# Nanobody design against an Algoriphagus effector binding domain protein

The target is a putative bacterial transcription activator, effector binding domain protein, from Algoriphagus.

Target sequence: MEVKVEEITSKTLFGKKTITTLGSQDISALWRPFRQAINKKEGLNPSDYYSIQRYGKDMQSKSLSLNTEFEKCAAIEIVKDACPDGFEEIVLDGGKYATFEYARNMGEIQTILMGFLNNWLPNSAFELDDRNHFETFGPDYDPFSVDSVEVIWIPIKEKGSK

Starting nanobody (numbered sequentially along the chain): QVQLQESGGGLVQPGSSLRLSCAASGFNVTILYEHWVRQAPGKGPEWVSSIDVNSGETNYATSVKGRFSISRDNPSKTLYLQMNSLRPEDSAVYYCAAFYVLLEGNLLVPSNYRGQGTQVTVSS

Folding the sequences together gives this model.
């Protein structure tokens, strides 16, 4: 896998969010209305879609269960005046990210992430940062195709930085 | 990554009992839900039983309710399936499966994994 280090400025995104649990696997209640609203807005043709997971500050310090709640966001980069009705502002933190392309034809995501955590990251100048990870994909992404590519974004920082 | 290793299968006569085990291991993972799935030759996978690791709540397919019992020893991360009053139609490869999260720093990734299976054959 080819890991890149990318640095971005903070982004203001707009979209929909929902509270879900670790045991809930149905994200269609979020993505279907989100995509419908974009399709109904004349002239709106986003080049990138953002899938963002937001965890509470105490996620690591609590026993996890199927009922543990977190926020999922579906978003696009757009100015407020152009966004569909009912979209909320979602701020994506700037900084450094480790990025790589992923498609299901490459294998299981958990295997690839363990390779990142156990091999790439320890041999780099970086460590994980306390910001949200997310995925991006284009408008032609097909969730039913093993060939569809998304980009995985994992927040990182220089080892020992504050 | 999660590793699931099933054991305890074998060839038995109708009416016999077997106890399947599934040992789970993995660095930086929390298993939230485990279940047994079986697959007979020429058939699709059939869910058998599940357990919520945190609450201990169990569920069973109608075809096995009253005969099979799922349990888990949480400290050892070992899942069990006690199969009593076995019938020829219970013959299948039995797979242990888990829904888990990988948690490292603030990186949290839910995932599913299925083991390699253990053969159960019930034959007169």
């Amino acid at each position: 896998m080819e890991v890149k280090v990318e640095e971005i400025t903070s982004k203001t995104l707009f979209g929909k969010k929902t509270i879900t649990t670790l045991g809930s696997q149905d994200i269609s209640a979020l993505w279907r209305p989100f995509r419908q609203a974009i399709n109904k807005k004349e002239g709106l043709n986003p080049s990138d879609y953002y899938s963002i997971q937001r965890y509470g500050k105490d996620m690591q310090s609590k026993s996890l269960s199927l009922n543990t709640e977190f926020e999922k966001c579906a978003a696009i980069e757009i100015v407020k005046d152009a966004c569909p009705d009912g979209f909320e502002e979602i701020v994506l933190d700037g900084g450094k990210y480790a990025t790589f392309e992923y498609a299901r034809n490459m294998g299981e995501i958990q295997t690839i992430l363990m390779g990142f955590l156990n091999n790439w990251l320890p041999n780099s100048a970086f460590e994980l940062d306390d910001r949200n990870h997310f995925e991006t994909f284009g408008p032609d992404y097909d969730p039913f195709s093993v060939d569809s590519v998304e980009v995985i974004w994992i927040p990182i920082k220089e080892k020992g930085s504050k | 990554q999660v590793q699931l290793q099933e054991s305890g299968g074998g060839l038995v006569q109708p009416g016999s009992s077997l106890r399947l085990s599934c040992a789970a291991s993995g660095f930086n993972v929390t298993i939230l839900y485990e279940h047994w799935v079986r697959q007979a030759p020429g058939k699709g996978p059939e869910w058998v039983s599940s357990i919520d690791v945190n609450s201990g709540e169990t569920n069973y397919a109608t075809s096995v309710k009253g005969r099979f019992s799922i349990s888990r020893d949480n400290p050892s991360k070992t899942l069990y399936l006690q199969m009593n009053s076995l019938r020829p139609e219970d013959s299948a490869v039995y797979y242990c499966a888990a829904f888990y999260v990988l948690l490292e720093g603030n990186l949290l990734v839910p995932s599913n994994y299925r083991g390699q299976g253990t053969q159960v054959t019930v034959s007169s």

All structures and binding effects described here are computed predictions, not laboratory measurements.

## CDR3 along target Y55, Q60 and H133

The first mutant carries L108K in CDR3. By the model's reckoning, it is a far weaker binder than the incumbent, the best design so far, which here is the starting nanobody. Binder L108 rests against target L22 and Y55, and its backbone hydrogen bonds to Y55 and H133. With lysine, the model cannot place the nanobody reliably, plausibly because a charge is costly to bury in this greasy spot.

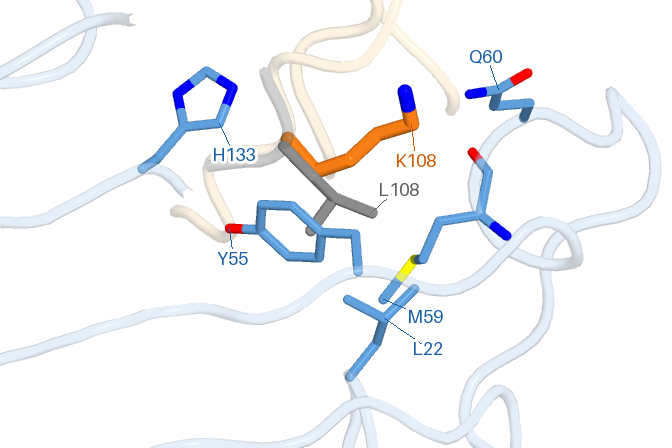
L108K beside target L22, Y55 and H133, with the old side chain in gray, the new one in orange and target residues in blue. Here and below, any dashes link polar atoms that lie close in one sampled model; the description keeps to bonds found in a majority of the models.

One would expect the L107H/N112L mutant to bind much more weakly than the incumbent. Binder L107 lies against target L117 and H133, while binder N112 only grazes target Q110. No dependable binding mode emerges for the mutant. Trading a hydrophobic contact for a more polar histidine is the likelier cause, although the substitutions are not tested separately.

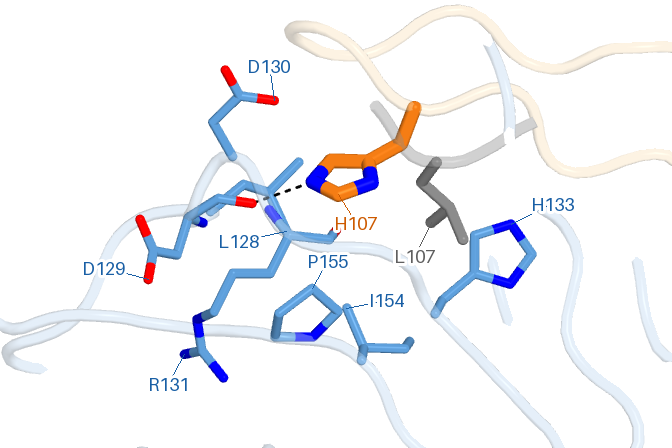
L107H with target L128, D130, H133 and I154.

In this model, N106I/L108G appears to leave the nanobody far worse at binding. Binder N106 originally touches target D130, and binder L108 covers target L22 and Y55. The mutant has no trustworthy placement. Glycine removes the leucine side chain and may loosen a hydrogen-bonded stretch of backbone, while isoleucine offers nothing polar to the aspartate.

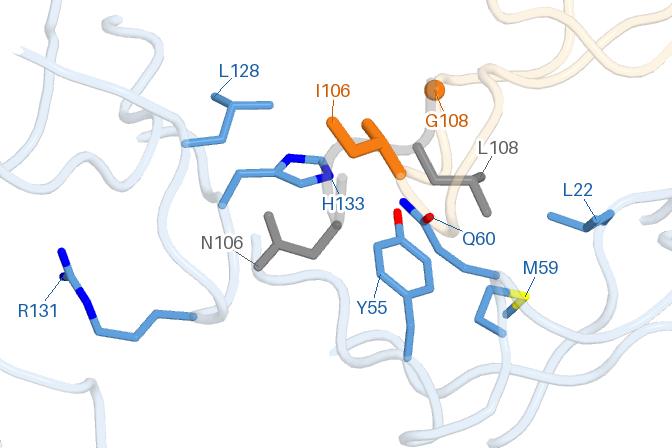
N106I/L108G laid onto the incumbent's pose, with target L22, Y55, R131 and H133.

In terms of predicted binding, F27W/G105A is a large step backward, so the starting design remains the incumbent. Binder F27 has no consistent target contact, whereas the backbone of G105 hydrogen bonds to target Q60. The mutant complex is too uncertain to read. The loop may need a conformation that only glycine adopts easily, or tryptophan may disturb CDR1.

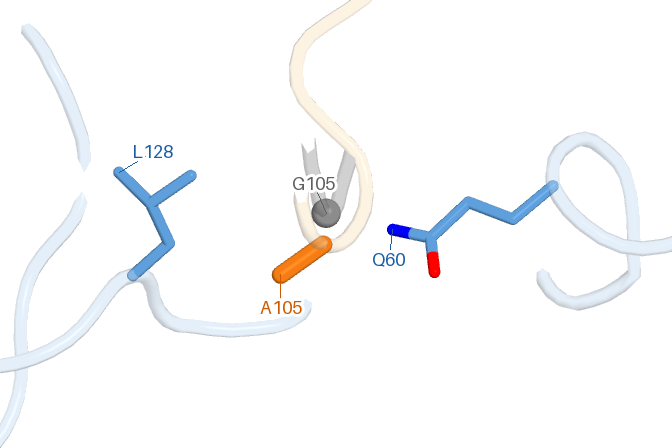
G105A with target Q60 and L128.

## Target L22 and the stretch from M59 to L66

Predicted binding with Y33A improves, and this mutant becomes the incumbent. The binder's CDR1 tyrosine touches target L66, and so does the alanine that replaces it. The ring thus seems dispensable. A smaller residue might let the surfaces settle together more easily, but the contacts do not explain the gain.

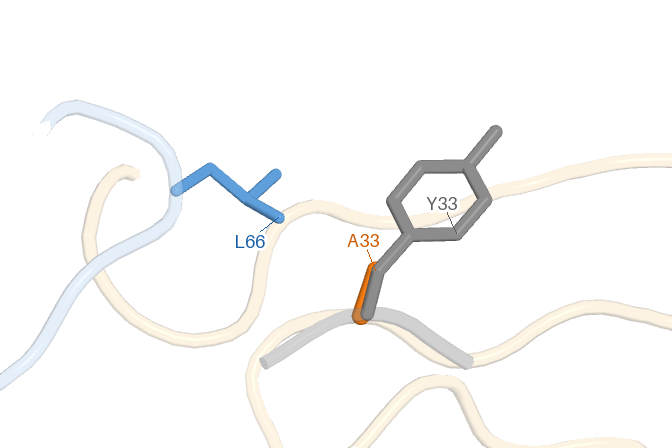
Y33A with target L66.

Given L103R/E104R, the mutant is expected to surpass the incumbent in binding, and both substitutions are carried forward. Binder L103 leans on target M59 and Q60. Arginine there hydrogen bonds to the backbone of target M59 and K62 while lying along Q60 and L64, a suitable use of its polar tip and long stem. Binder position 104 touches target L117 and L128 both before and after.

Binder V101 and L108 also gain contact with target L64, while binder N54 leaves target S65 and binder S111 loses its hydrogen bond to target Q110. The new bonds from R103 are a plausible source of the gain, but neither arginine is isolated.

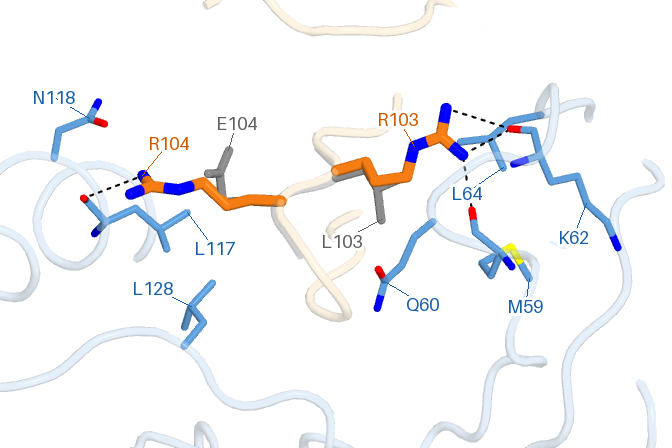
L103R/E104R with target M59, Q60, K62, L64, L117 and L128.

By the model's reckoning, the F99H mutant is a weaker binder than the incumbent. Binder F99 spans target L22, G23 and L66, of which histidine retains only L66. In this background the smaller, more polar ring seems to cover the patch less well, and a new hydrogen bond from binder R103 to the backbone of target Q60 does not compensate.

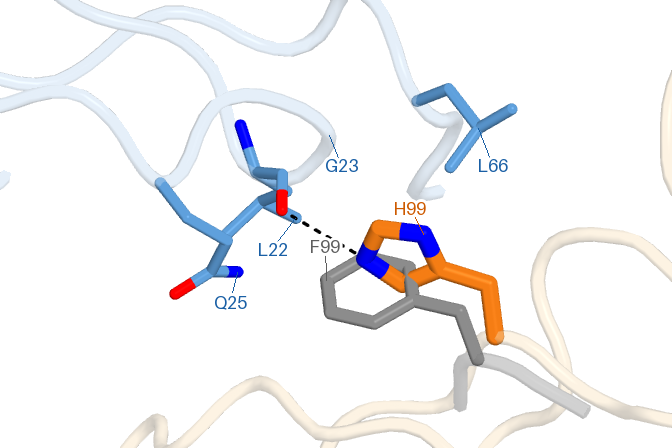
F99H with target L22, G23, Q25 and L66.

## CDR3 between the target's Q60 and L113 helices

One would expect N54F/V109D to bind far more weakly than the incumbent. Binder N54 in CDR2 only brushes target L64 and S65, while binder V109 sits against target L113. The model finds no convincing arrangement for the mutant. Pressing a carboxylate against leucine is a likely penalty, though the added bulk in CDR2 could contribute.

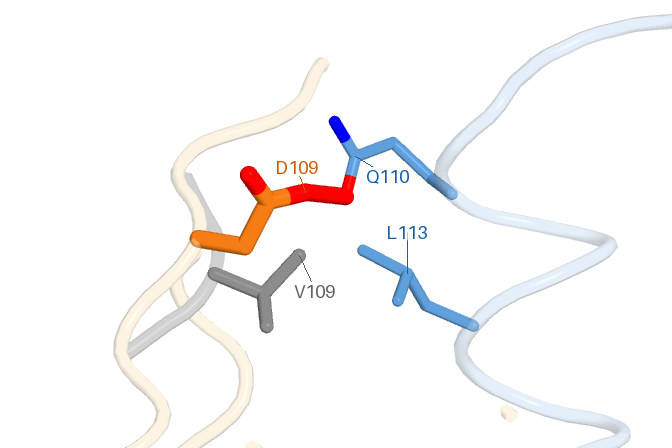
V109D with target Q110 and L113.

In this model, R104G/S111G appears to leave binding no better or worse, and the incumbent stays. Binder R104 lies across target L117 and L128, and binder S111 meets target Q110. The glycines hardly reach these partners. Meanwhile binder F27, T30 and N54 pick up target N118, L64 and S65, respectively. Either the removed side chains contribute little or the new contacts offset their loss.

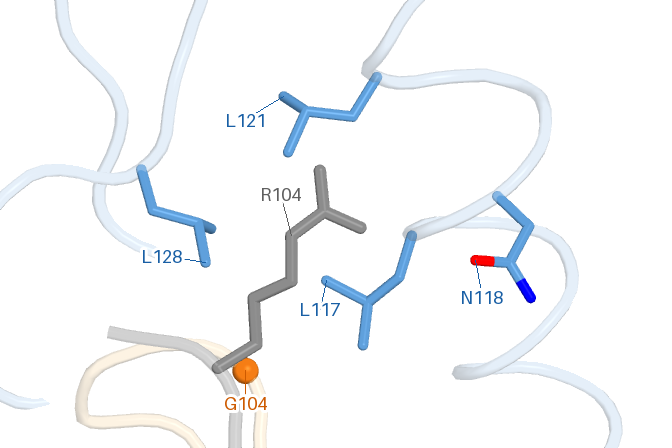
R104G with target L117, N118, L121 and L128.

In terms of modelled binding, T30W/R103I is a step backward. Binder T30 has no stable partner, and tryptophan reaches target K62 and L64. Isoleucine at 103 keeps only target L64, giving up Q60 and the hydrogen bonds to the M59 and K62 backbone. Binder V101 and L108 also lose target L64, although binder N54 regains target S65. The added aromatic surface apparently cannot repay these losses.

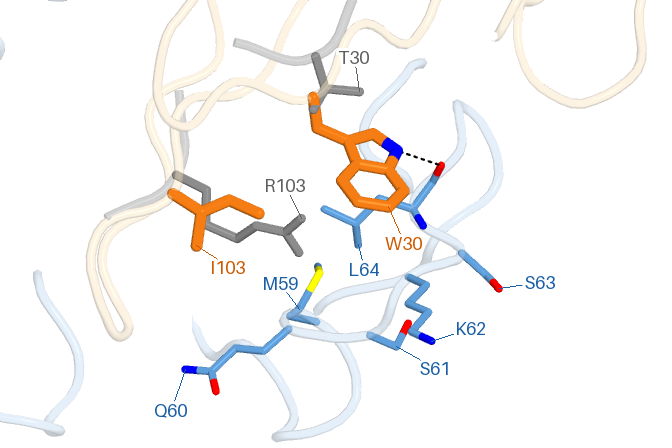
T30W/R103I with target M59, Q60, K62 and L64.

Computed binding with R103Q/R104D worsens. Glutamine at binder 103 still touches target Q60, but lacks the arginine's backbone hydrogen bonds and its contact with target L64, which binder L108 also loses. Aspartate at 104 keeps target L117 and L128. The contacts suggest that glutamine, though polar, is too short for the job, but the loss of positive charge across the pair may matter too.

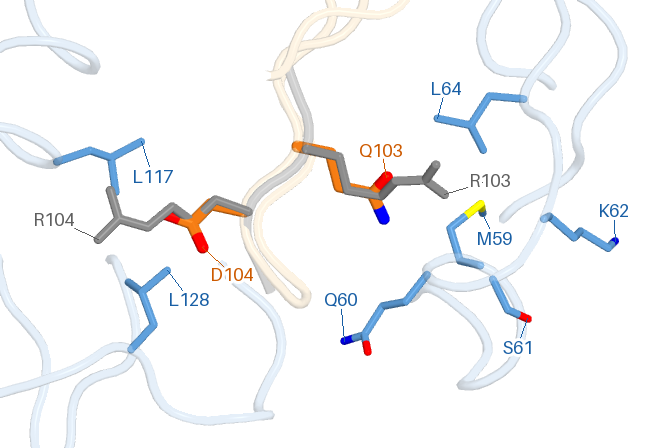
R103Q/R104D with target M59, Q60, K62, L64, L117 and L128.

Given V109Y/S111G, the mutant is expected to bind better than the incumbent, and it takes over that role. Where binder V109 touches only target L113, tyrosine reaches target I109, L113 and H133 and hydrogen bonds to H133 and E135. Its ring seems to fill hydrophobic space while its hydroxyl finds polar partners. Glycine at binder 111 largely gives up target Q110, but the backbone of binder P110 now hydrogen bonds to that residue. Tyrosine looks like the main contributor, although glycine may help the loop adjust.

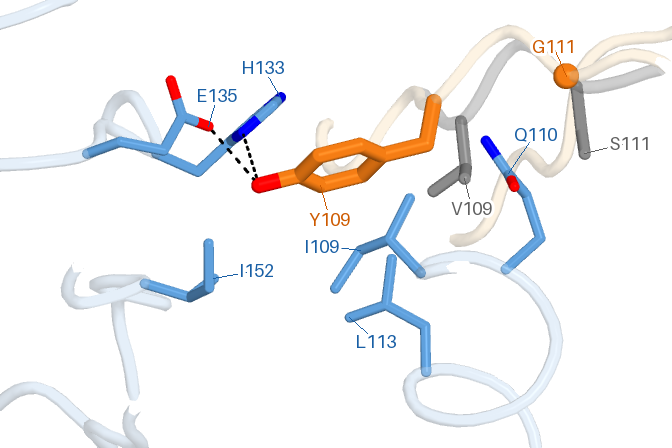
V109Y/S111G with target I109, Q110, L113, H133 and E135.

By the model's reckoning, L102W/R103G is a weaker binder than the new incumbent. Tryptophan keeps binder L102's contacts with target Q110, L113 and M114 and adds L117, and binder N106 gains a hydrogen bond to target D130. Glycine, however, retains none of the arginine's hold on target M59, Q60, K62 and L64. Binder V101 and L108 lose target L64, and binder R104 loses a hydrogen bond to target N118. Removing R103 probably outweighs anything the larger ring adds.

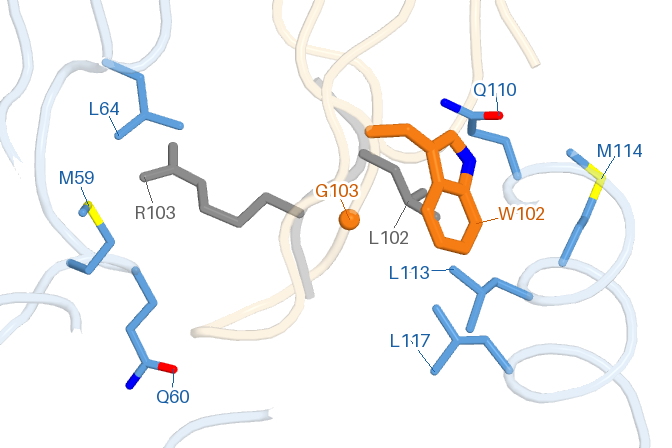
L102W/R103G with target M59, Q60, L64, L113, M114 and L117.

## CDR1 and CDR3 around target L22, L64 and L117

One would expect L32H/L107F to bind much more weakly than the incumbent. Binder L32 nestles among target L22, L64, S65 and L66, whereas histidine merely skims L64. Phenylalanine at binder 107 preserves the leucine's contacts with target L117, H133 and I154 and adds L128. Among other rearrangements, binder Y109 loses its hydrogen bond to target E135. The vacated leucine patch is the most evident explanation, though the larger ring may also displace CDR3.

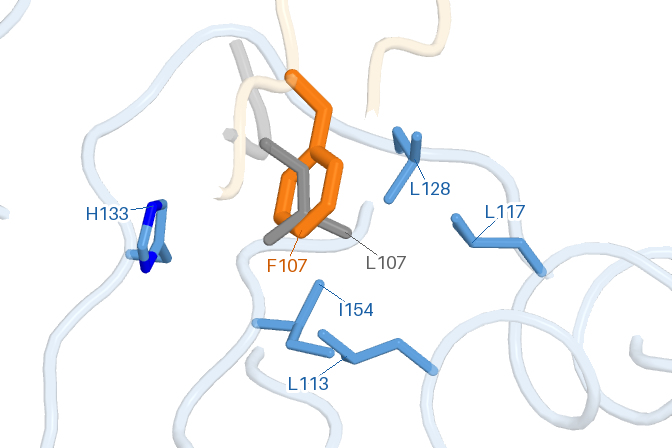
L107F with target L113, L117, L128, H133 and I154.

In this model, F99H/R104G appears to leave binding about the same, and it is not adopted. Histidine at binder 99 now keeps target G23 and L66 and replaces phenylalanine's contact with L22 by a hydrogen bond to its backbone. Glycine at binder 104 nearly lets go of target L117 and L128 and loses the bond to N118, but binder N28 takes up both L117 and N118. Since F99H alone lowers predicted binding in an earlier design, its cost seems to depend on the surrounding sequence.

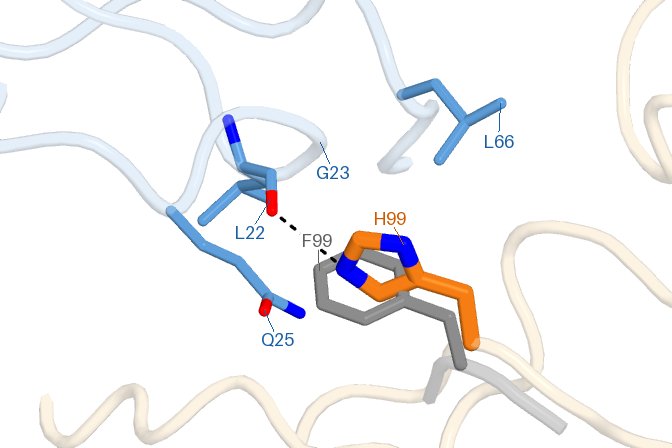
F99H with target L22, G23, Q25 and L66.

In terms of predicted binding, L32D/P110Y is a large step backward. Aspartate at binder 32 abandons target L22, L64, S65 and L66, as might be expected of a charge facing leucines. Binder position 110 exchanges its backbone hydrogen bond to target Q110 for tyrosine contacts with target L22 and F70. The nanobody also shifts on the target, and either substitution could drive that movement.

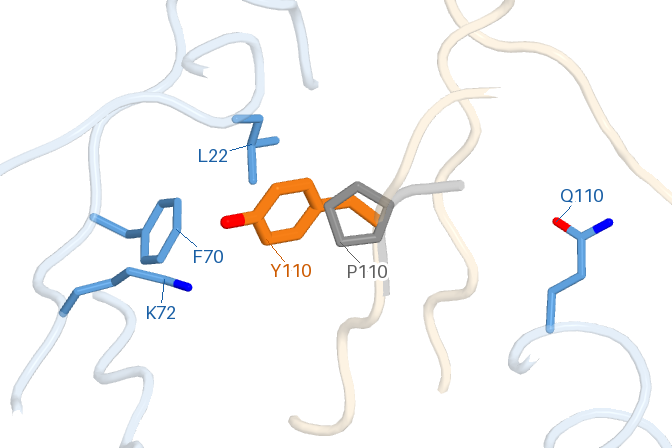
P110Y with target L22, F70, K72 and Q110.

Modelled binding with L102K/R103L worsens sharply. Binder L102 lies against target Q110, L113 and M114, but lysine makes only glancing contact with M114. Leucine at binder 103 retains target Q60 without the arginine's bonds to M59 and K62. Despite some new contacts elsewhere, binder V101 and L108 lose target L64, and L108 loses its backbone bond to target H133. The pair probably puts a charge where the surface is hydrophobic and a hydrocarbon where hydrogen bonds are available.

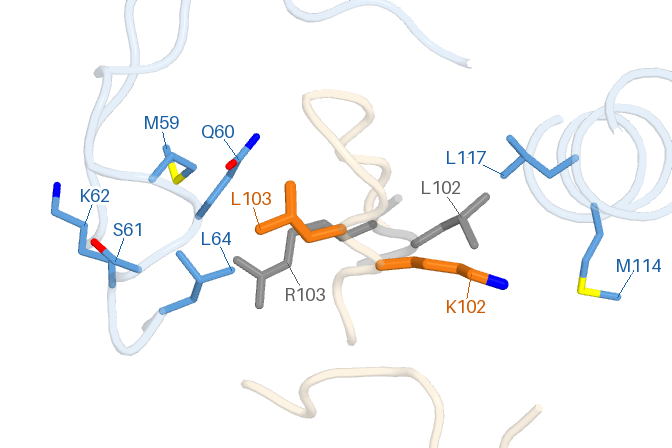
L102K/R103L with target M59, Q60, K62, L64, M114 and L117.

## The interface as a whole

The best design is Y33A/L103R/E104R/V109Y/S111G. It is predicted to bind far better than the starting nanobody, with moderate confidence in the modelled interface.

Final sequence: QVQLQESGGGLVQPGSSLRLSCAASGFNVTILAEHWVRQAPGKGPEWVSSIDVNSGETNYATSVKGRFSISRDNPSKTLYLQMNSLRPEDSAVYYCAAFYVLRRGNLLYPGNYRGQGTQVTVSS

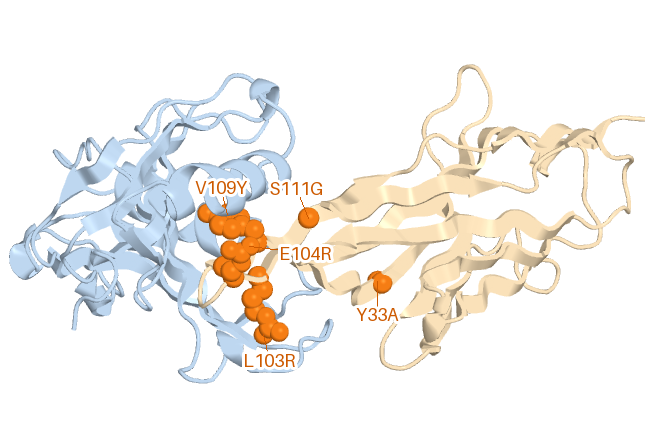
The final complex, with the target in pale blue, the binder in pale orange and side chains that differ from the start as orange spheres.

The predictions favor an interface carried by CDR3, with support from CDR1. Binder L32 and F99 cover the hydrophobic patch around target L22 and L66, and a small alanine is preferred to tyrosine at binder 33. Binder L102 and L107 meet the helix bearing target L113, M114 and L117, while binder L108 bonds through its backbone to target Y55 and H133.

Polar groups are favored where they reach a partner: arginine at binder 103 for the backbone of target M59 and K62, and tyrosine at binder 109 for target H133 and E135. Binder positions 104 and 111 seem more permissive, as both accept glycine.

The predictions argue against lysine at binder 108 and, in at least one background, histidine at 99. On the less direct evidence of paired substitutions, they also disfavor charges at 32, 102 and 109, histidine at 32 or 107, glycine at 108, and replacing R103 or G105. The best fit to this target keeps hydrophobic side chains on its leucine-rich surfaces and adds hydrogen bonds beside them.